# Fitting a nanobody to ThiS

The surface this nanobody covers on ThiS, a thiamine biosynthesis protein from Flavobacteriaceae, is a patch of β-strands lined with isoleucine, leucine and alanine. Polar loops and a pair of lysines sit around its edge.

Target sequence: MITVKVNDTSKTFSKETTIDRMIETLQIQSNGIAIAINNSIIKKSDWESHTLSENDNVLIIRSTQGG

Starting nanobody (VHH): QVQLVESGGGLVQPGGSLRLSCAASGSIGIFLMAGWYRQAPGEQRESVASMISSGKTNYADSVKGRFTISRDNAKNTVALQMNSLKPEDTAVYYCHALYYIDGDGEEYWGQGTQVTVSS

Structure prediction before any mutation:
């Protein structure tokens, strides 16, 4: 298990959890969001391969004016 | 493409003030986040201040109460008011911004502006 912060709230996930698995586990609607880890954007095309690390600071930012 | 252009750096005495500004131009999408980072020679780049689209701000402990991040009413401009400057604040300051463009987040950095606090 690893511990990360998601929007300032500590969450635990299994090792090797990818961003898309995190989104699914948290039941977040993925349309209109961007994800930054440790203040760097992770592109949606990388969500299925980018694994979370212990103590990552995950910021999920919703685009409220979607296109 | 989005382009970030910083201004307002320079040389200032301890206790002085500077105002940094970062103007975004180009094919700008929806604002997500902007912030300021700094890097002194031989040091890692560190976050100084940030603001997300909701208006929530975050500051490094070393600058709380002295620095204020804000968005300019002229739109697409983010400013950092730096008061009570110390020699420790000497660094290159970089504008950082995230925009939602064509269904995804995009990250941009400015070229940096030098701030030197010295007697």
């Amino acid at each position: 298990m690893i511990t990360v912060k998601v929007n300032d709230t500590s969450k635990t996930f299994s090792k090797e959890t990818t961003i898309d698995r995190m989104i699914e586990t948290l039941q977040i609607q993925s349309n209109g969001i961007a994800i930054a880890i440790n203040n760097s954007i992770i592109k949606k095309s990388d969500w299925e391969s980018h694994t979370l690390s212990e103590n990552d600071n995950v910021l999920i930012i919703r685009s409220t004016q979607g296109g | 493409q989005v382009q970030l252009v910083e201004s307002g750096g320079g040389l200032v005495q301890p206790g002085g003030s500077l105002r940094l500004s970062c103007a975004a131009s180009g094919s700008i999408g929806i604002f997500l986040m902007a912030g300021w980072y700094r890097q002194a020679p031989g040091e890692q780049r560190e976050s100084v201040a940030s603001m997300i689209s909701s208006g929530k701000t975050n500051y490094a402990d070393s600058v709380k109460g002295r620095f204020t991040i804000s968005r300019d009413n002229a739109k697409n401009t983010v400013a950092l008011q730096m008061n009570s400057l110390k020699p420790e604040d000497t660094a290159v300051y970089y504008c950082h911004a995230l925009y939602y463009i064509d269904g995804d987040g995009e990250e941009y950095w400015g070229q940096g502006t030098q701030v030197t606090v010295s007697s």

All structures here are computer predictions, and every outcome comes from scoring their interfaces, not from measurement. Residues are numbered sequentially along each chain, with no antibody numbering scheme. Substitutions are always in the nanobody, and each mutant is compared with the baseline, the best design so far.

## L32->I

Q: In CDR1, L32 rests against the target's I61 and S63. What does its isomer, isoleucine, do there?

A: Predicted affinity decreases sharply, and the mutant has no reliable docked position. Isoleucine branches closer to the backbone, so it may fit poorly despite being just as hydrophobic. The starting design remains the baseline.

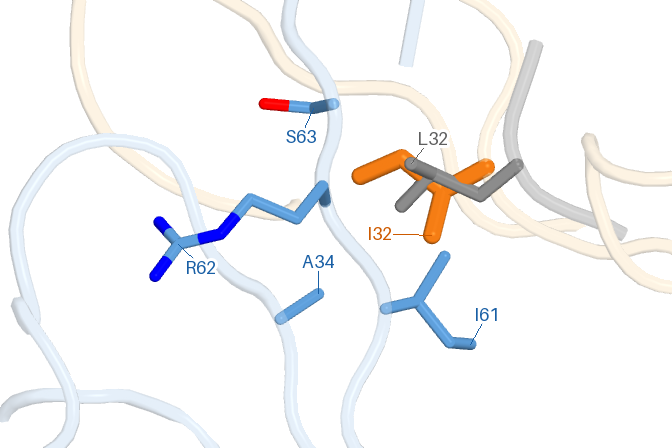
L32->I near target A34, I61, R62 and S63, with the old side chain gray, the new one orange and the target's residues blue. Here and below, any dashes link polar atoms that lie close in one sampled model; a bond that most other predictions lack is treated as absent in the text.

## E107->H

Q: In CDR3, E107 lies against target I41 and hydrogen-bonds to its backbone. How does histidine compare?

A: It is a far poorer predicted binder, with no dependable pose. A rigid ring may be unable to place a polar atom where the flexible glutamate does.

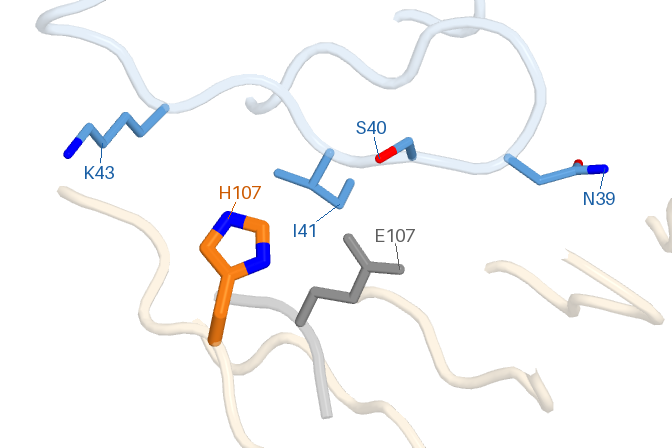
E107->H beside target N39, S40, I41 and K43.

## I30->T and M33->W

Q: CDR1's I30 touches target S63 and Q65, while M33 touches target L59. What happens with threonine and tryptophan in their places?

A: The pair is predicted to diminish binding greatly, leaving the complex uncertain. Lost hydrophobic surface at 30 or added bulk at 33 could be responsible, but the two cannot be separated.

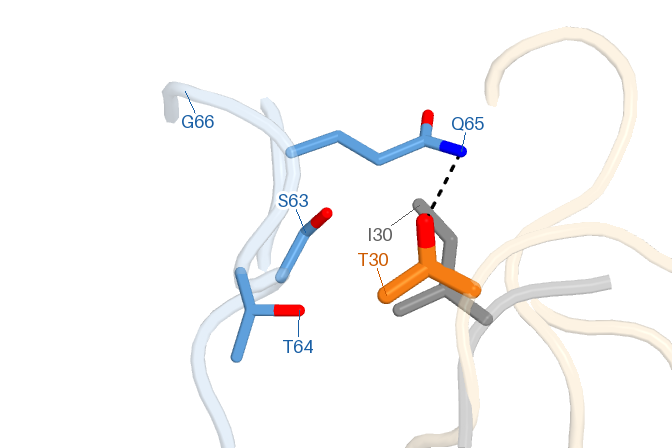
I30->T with target S63, T64, Q65 and G66.

## D104->N

Q: CDR3's D104 sits against target K43 and K44 and hydrogen-bonds to the K44 backbone. What follows from swapping in its neutral amide?

A: Predicted affinity decreases, and the docking becomes unreliable. Asparagine keeps the shape, which suggests that negative charge matters beside these lysines.

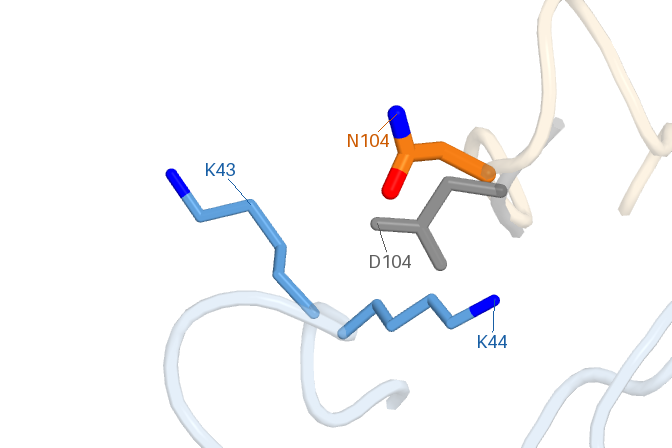
D104->N next to target K43 and K44.

## I30->V and L32->W

Q: I30 meets target S63 and Q65, and L32 meets target I61 and S63. What if the first shrinks to valine and the second grows to tryptophan?

A: This mutant is a much poorer predicted binder and cannot be placed with confidence. Tryptophan may crowd a leucine-sized space, though valine could share the blame.

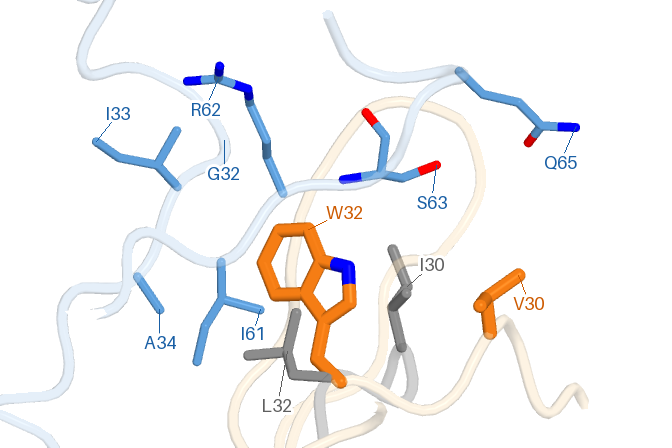
L32->W and I30->V among target G32, I33, A34, I61, R62, S63 and Q65.

## G105->R

Q: G105 in CDR3 only grazes target A34, I41 and K43. What does arginine bring?

A: It is predicted to diminish binding severely, and no trustworthy pose emerges. A long, positive side chain may lack room here, and the target's lysines could repel it.

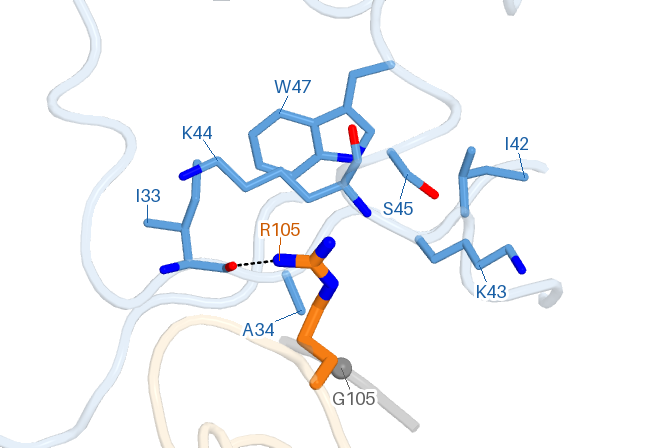
G105->R with target I33, A34, I42, K43, K44, S45 and W47.

## G105->I

Q: Two of G105's glancing contacts, target A34 and I41, are hydrophobic. How does isoleucine fare at this position?

A: Predicted affinity decreases steeply, with the binding geometry unresolved. Since charged and hydrophobic replacements both do badly, the loop probably needs glycine's small size or backbone freedom.

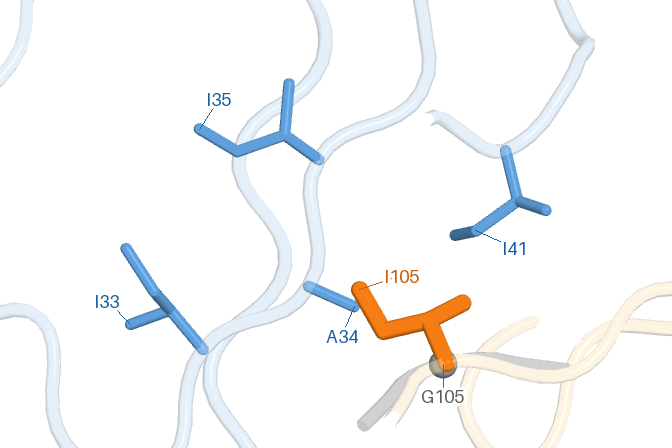
G105->I, laid onto the baseline's pose, near target I33, A34, I35 and I41.

## D104->R

Q: D104 nestles against target K43 and K44. What does reversing its charge do?

A: The reversal is predicted to diminish binding heavily, and the model settles on no clear arrangement. Asparagine costs less than arginine, consistent with a site that prefers a negative charge and resists a bulky positive one.

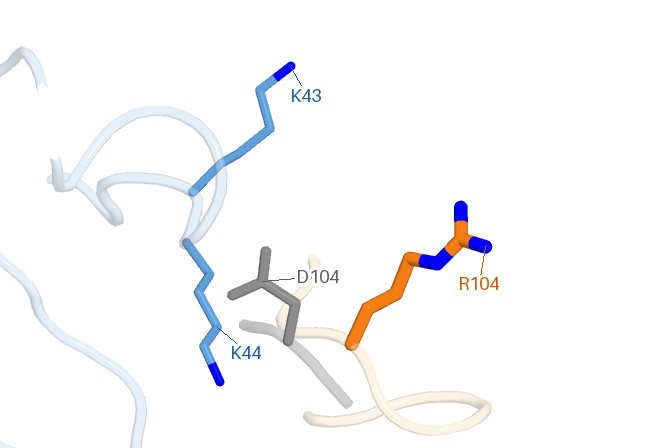
D104->R beside target K43 and K44.

## Y100->S

Q: CDR3's Y100 contacts target G32, I33 and S63, and hydrogen-bonds to K44 and the G32 backbone. How does serine, which also carries a hydroxyl, compare?

A: Serine makes a far poorer predicted binder, without a credible pose. It is probably too short to reach the same partners and has no ring to cover them.

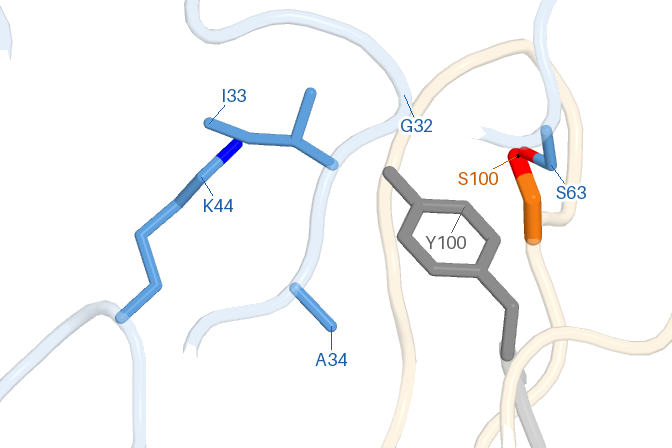
Y100->S with target G32, I33, A34, K44 and S63.

## E107->T

Q: E107 touches both target I41 and its backbone. What is the effect of a shorter polar residue, threonine?

A: Predicted affinity decreases, though less than with histidine, and the pose is again uncertain. Threonine may fall short of the backbone that glutamate reaches.

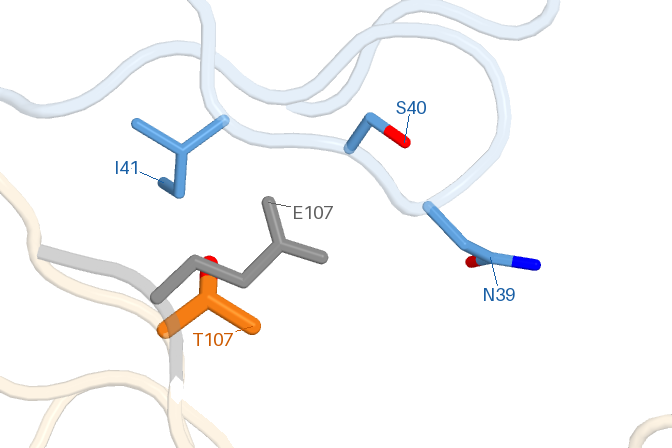
E107->T near target N39, S40 and I41.

## Y100->A

Q: Y100 spans target G32, I33, K44 and S63. What happens when it is trimmed to alanine?

A: Trimming is predicted to diminish binding drastically, and the nanobody has no well-defined placement. As with serine, the likely cost is losing both the ring's surface and the hydroxyl at its tip.

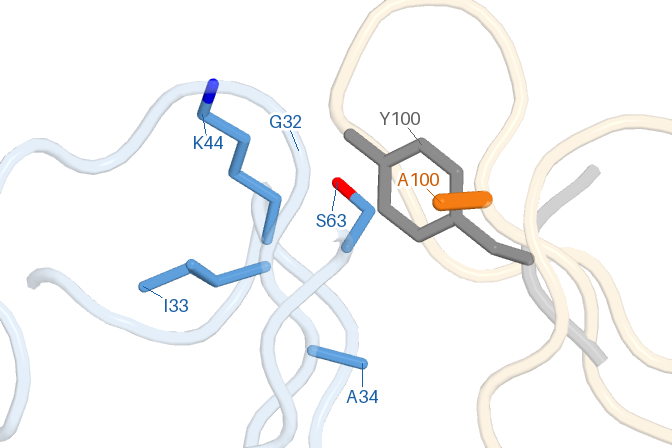
Y100->A amid target G32, I33, A34, K44 and S63.

## L32->G

Q: L32 covers target I61 and S63. What if glycine removes the side chain altogether?

A: The result is a much poorer predicted binder whose docking is in doubt. Glycine presumably leaves a gap and loosens CDR1. Together with the isoleucine result, this points to a need for leucine's particular shape.

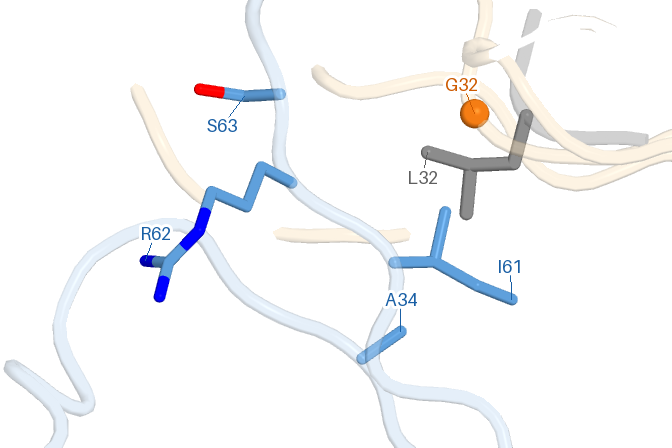
L32->G by target A34, I61, R62 and S63.

## Y100->H

Q: Y100 lays its ring against target G32, I33 and S63 and hydrogen-bonds to K44. How does histidine, another polar aromatic, perform?

A: Predicted affinity decreases greatly, with no convincing complex. A ring alone seems insufficient, perhaps because histidine lacks tyrosine's length and terminal hydroxyl.

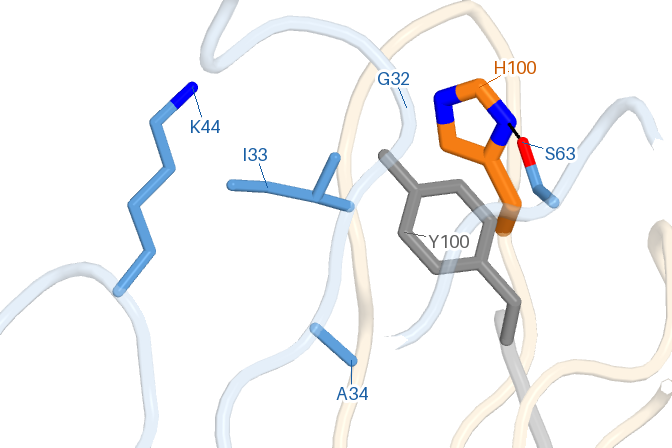
Y100->H with target G32, I33, A34, K44 and S63.

## L98->A

Q: L98 in CDR3 leans on target I41. What comes of cutting it back to alanine?

A: The substitution is predicted to boost binding substantially. A98 still touches I41, and CDR1 gains contacts: L32 with target A34, and M33 with target A36 and I41. Leucine may have been propping the surfaces apart, so that a smaller residue lets its neighbours settle onto the strands. This mutant becomes the baseline.

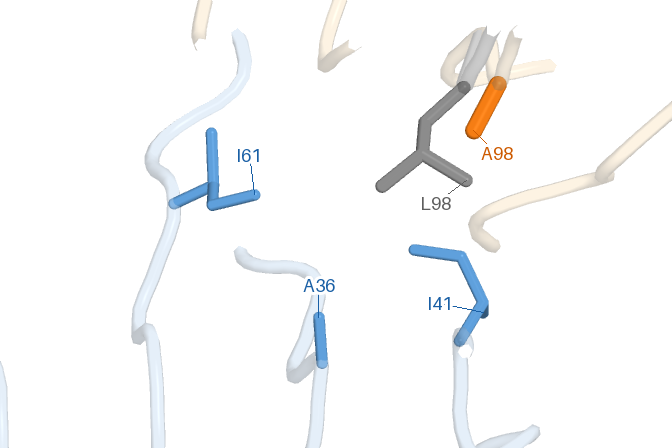
L98->A near target A36, I41 and I61.

## E107->Q

Q: With A98 in place, E107 still meets target I41 and hydrogen-bonds to its backbone. What does glutamine do?

A: It makes a better predicted binder. Q107 keeps both interactions with I41, and also touches and hydrogen-bonds to target S40. Elsewhere, the nanobody's D104 gains a salt bridge with target K43, while M33 loses contact with I41.

Glutamine retains glutamate's reach and can donate hydrogen bonds as well as accept them, which probably suits this loop. Histidine and threonine lack that shape, although they were tested before L98->A. Q107 joins A98 in the baseline.

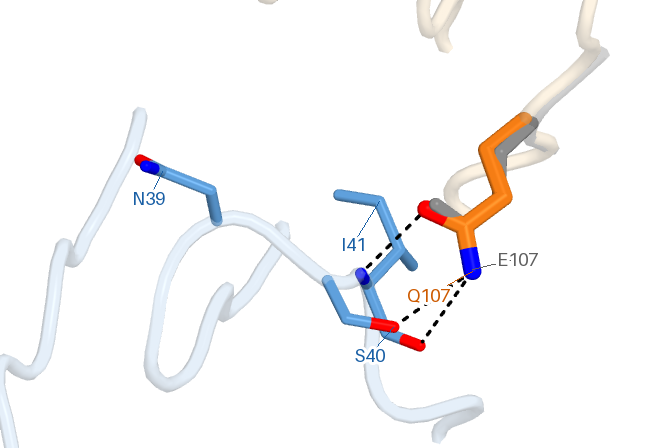
E107->Q beside target N39, S40 and I41.

## I52->L and S53->N

Q: In CDR2, I52 just brushes target L59 and I61, and S53 is only lightly in contact with target I61 and R62. What do leucine and asparagine change?

A: Predicted affinity increases. L52 sits against L59, and N53 hydrogen-bonds to the R62 backbone. Leucine's more distant branch and asparagine's extra length may each close a small gap, but neither is tested alone, so the credit belongs to the pair. Both are kept.

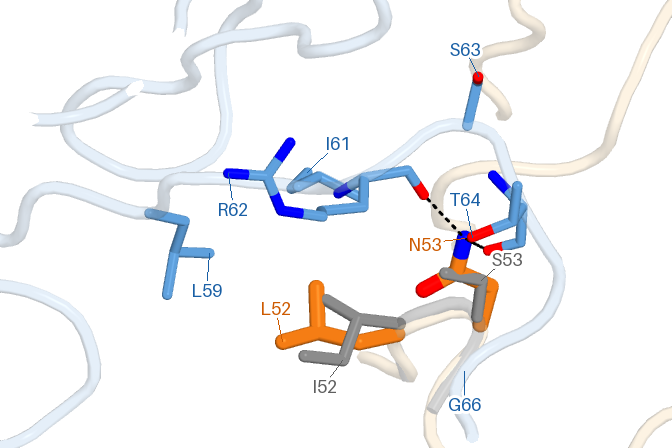
S53->N and I52->L with target L59, I61, R62, S63, T64 and G66.

## The resulting design

The best design overall carries I52->L, S53->N, L98->A and E107->Q. It is a far better predicted binder than the starting nanobody, and its interface is modelled with confidence.

Final sequence: QVQLVESGGGLVQPGGSLRLSCAASGSIGIFLMAGWYRQAPGEQRESVASMLNSGKTNYADSVKGRFTISRDNAKNTVALQMNSLKPEDTAVYYCHAAYYIDGDGEQYWGQGTQVTVSS

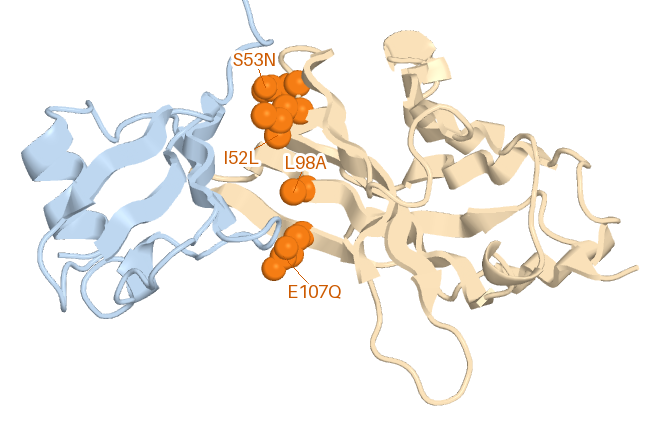
The whole final complex, with the target pale blue, the nanobody pale orange and the side chains that differ from the start as orange spheres.

## What ThiS wants from a binder

Over the strands, the predictions favor closely fitted hydrophobic side chains. That means leucine at nanobody position 32 against target I61 and S63, and a small alanine at 98 against I41. In CDR2 they favor L52 on target L59 together with N53 on the R62 backbone. The nanobody's I30 ends up on target S63, and its M33 on N39 and I61, though neither was changed on its own.

Around the rim, the predictions favor polar groups with the right reach and charge. The nanobody's Y100 covers target G32 and S63 and hydrogen-bonds to K44, while Q107 hydrogen-bonds to target S40 and the I41 backbone. Its D104 and E106 form salt bridges with target K43, its G103 backbone hydrogen-bonds to K44, and its K56 pairs with target D8. Of those four nanobody residues, only D104 was varied.

The predictions argue against removing or reversing the charge at 104, putting a large side chain at 105, shortening Y100, reshaping L32, or using histidine or threonine at 107. They also disfavor leucine at 98, where less bulk appears to allow a closer fit across the patch.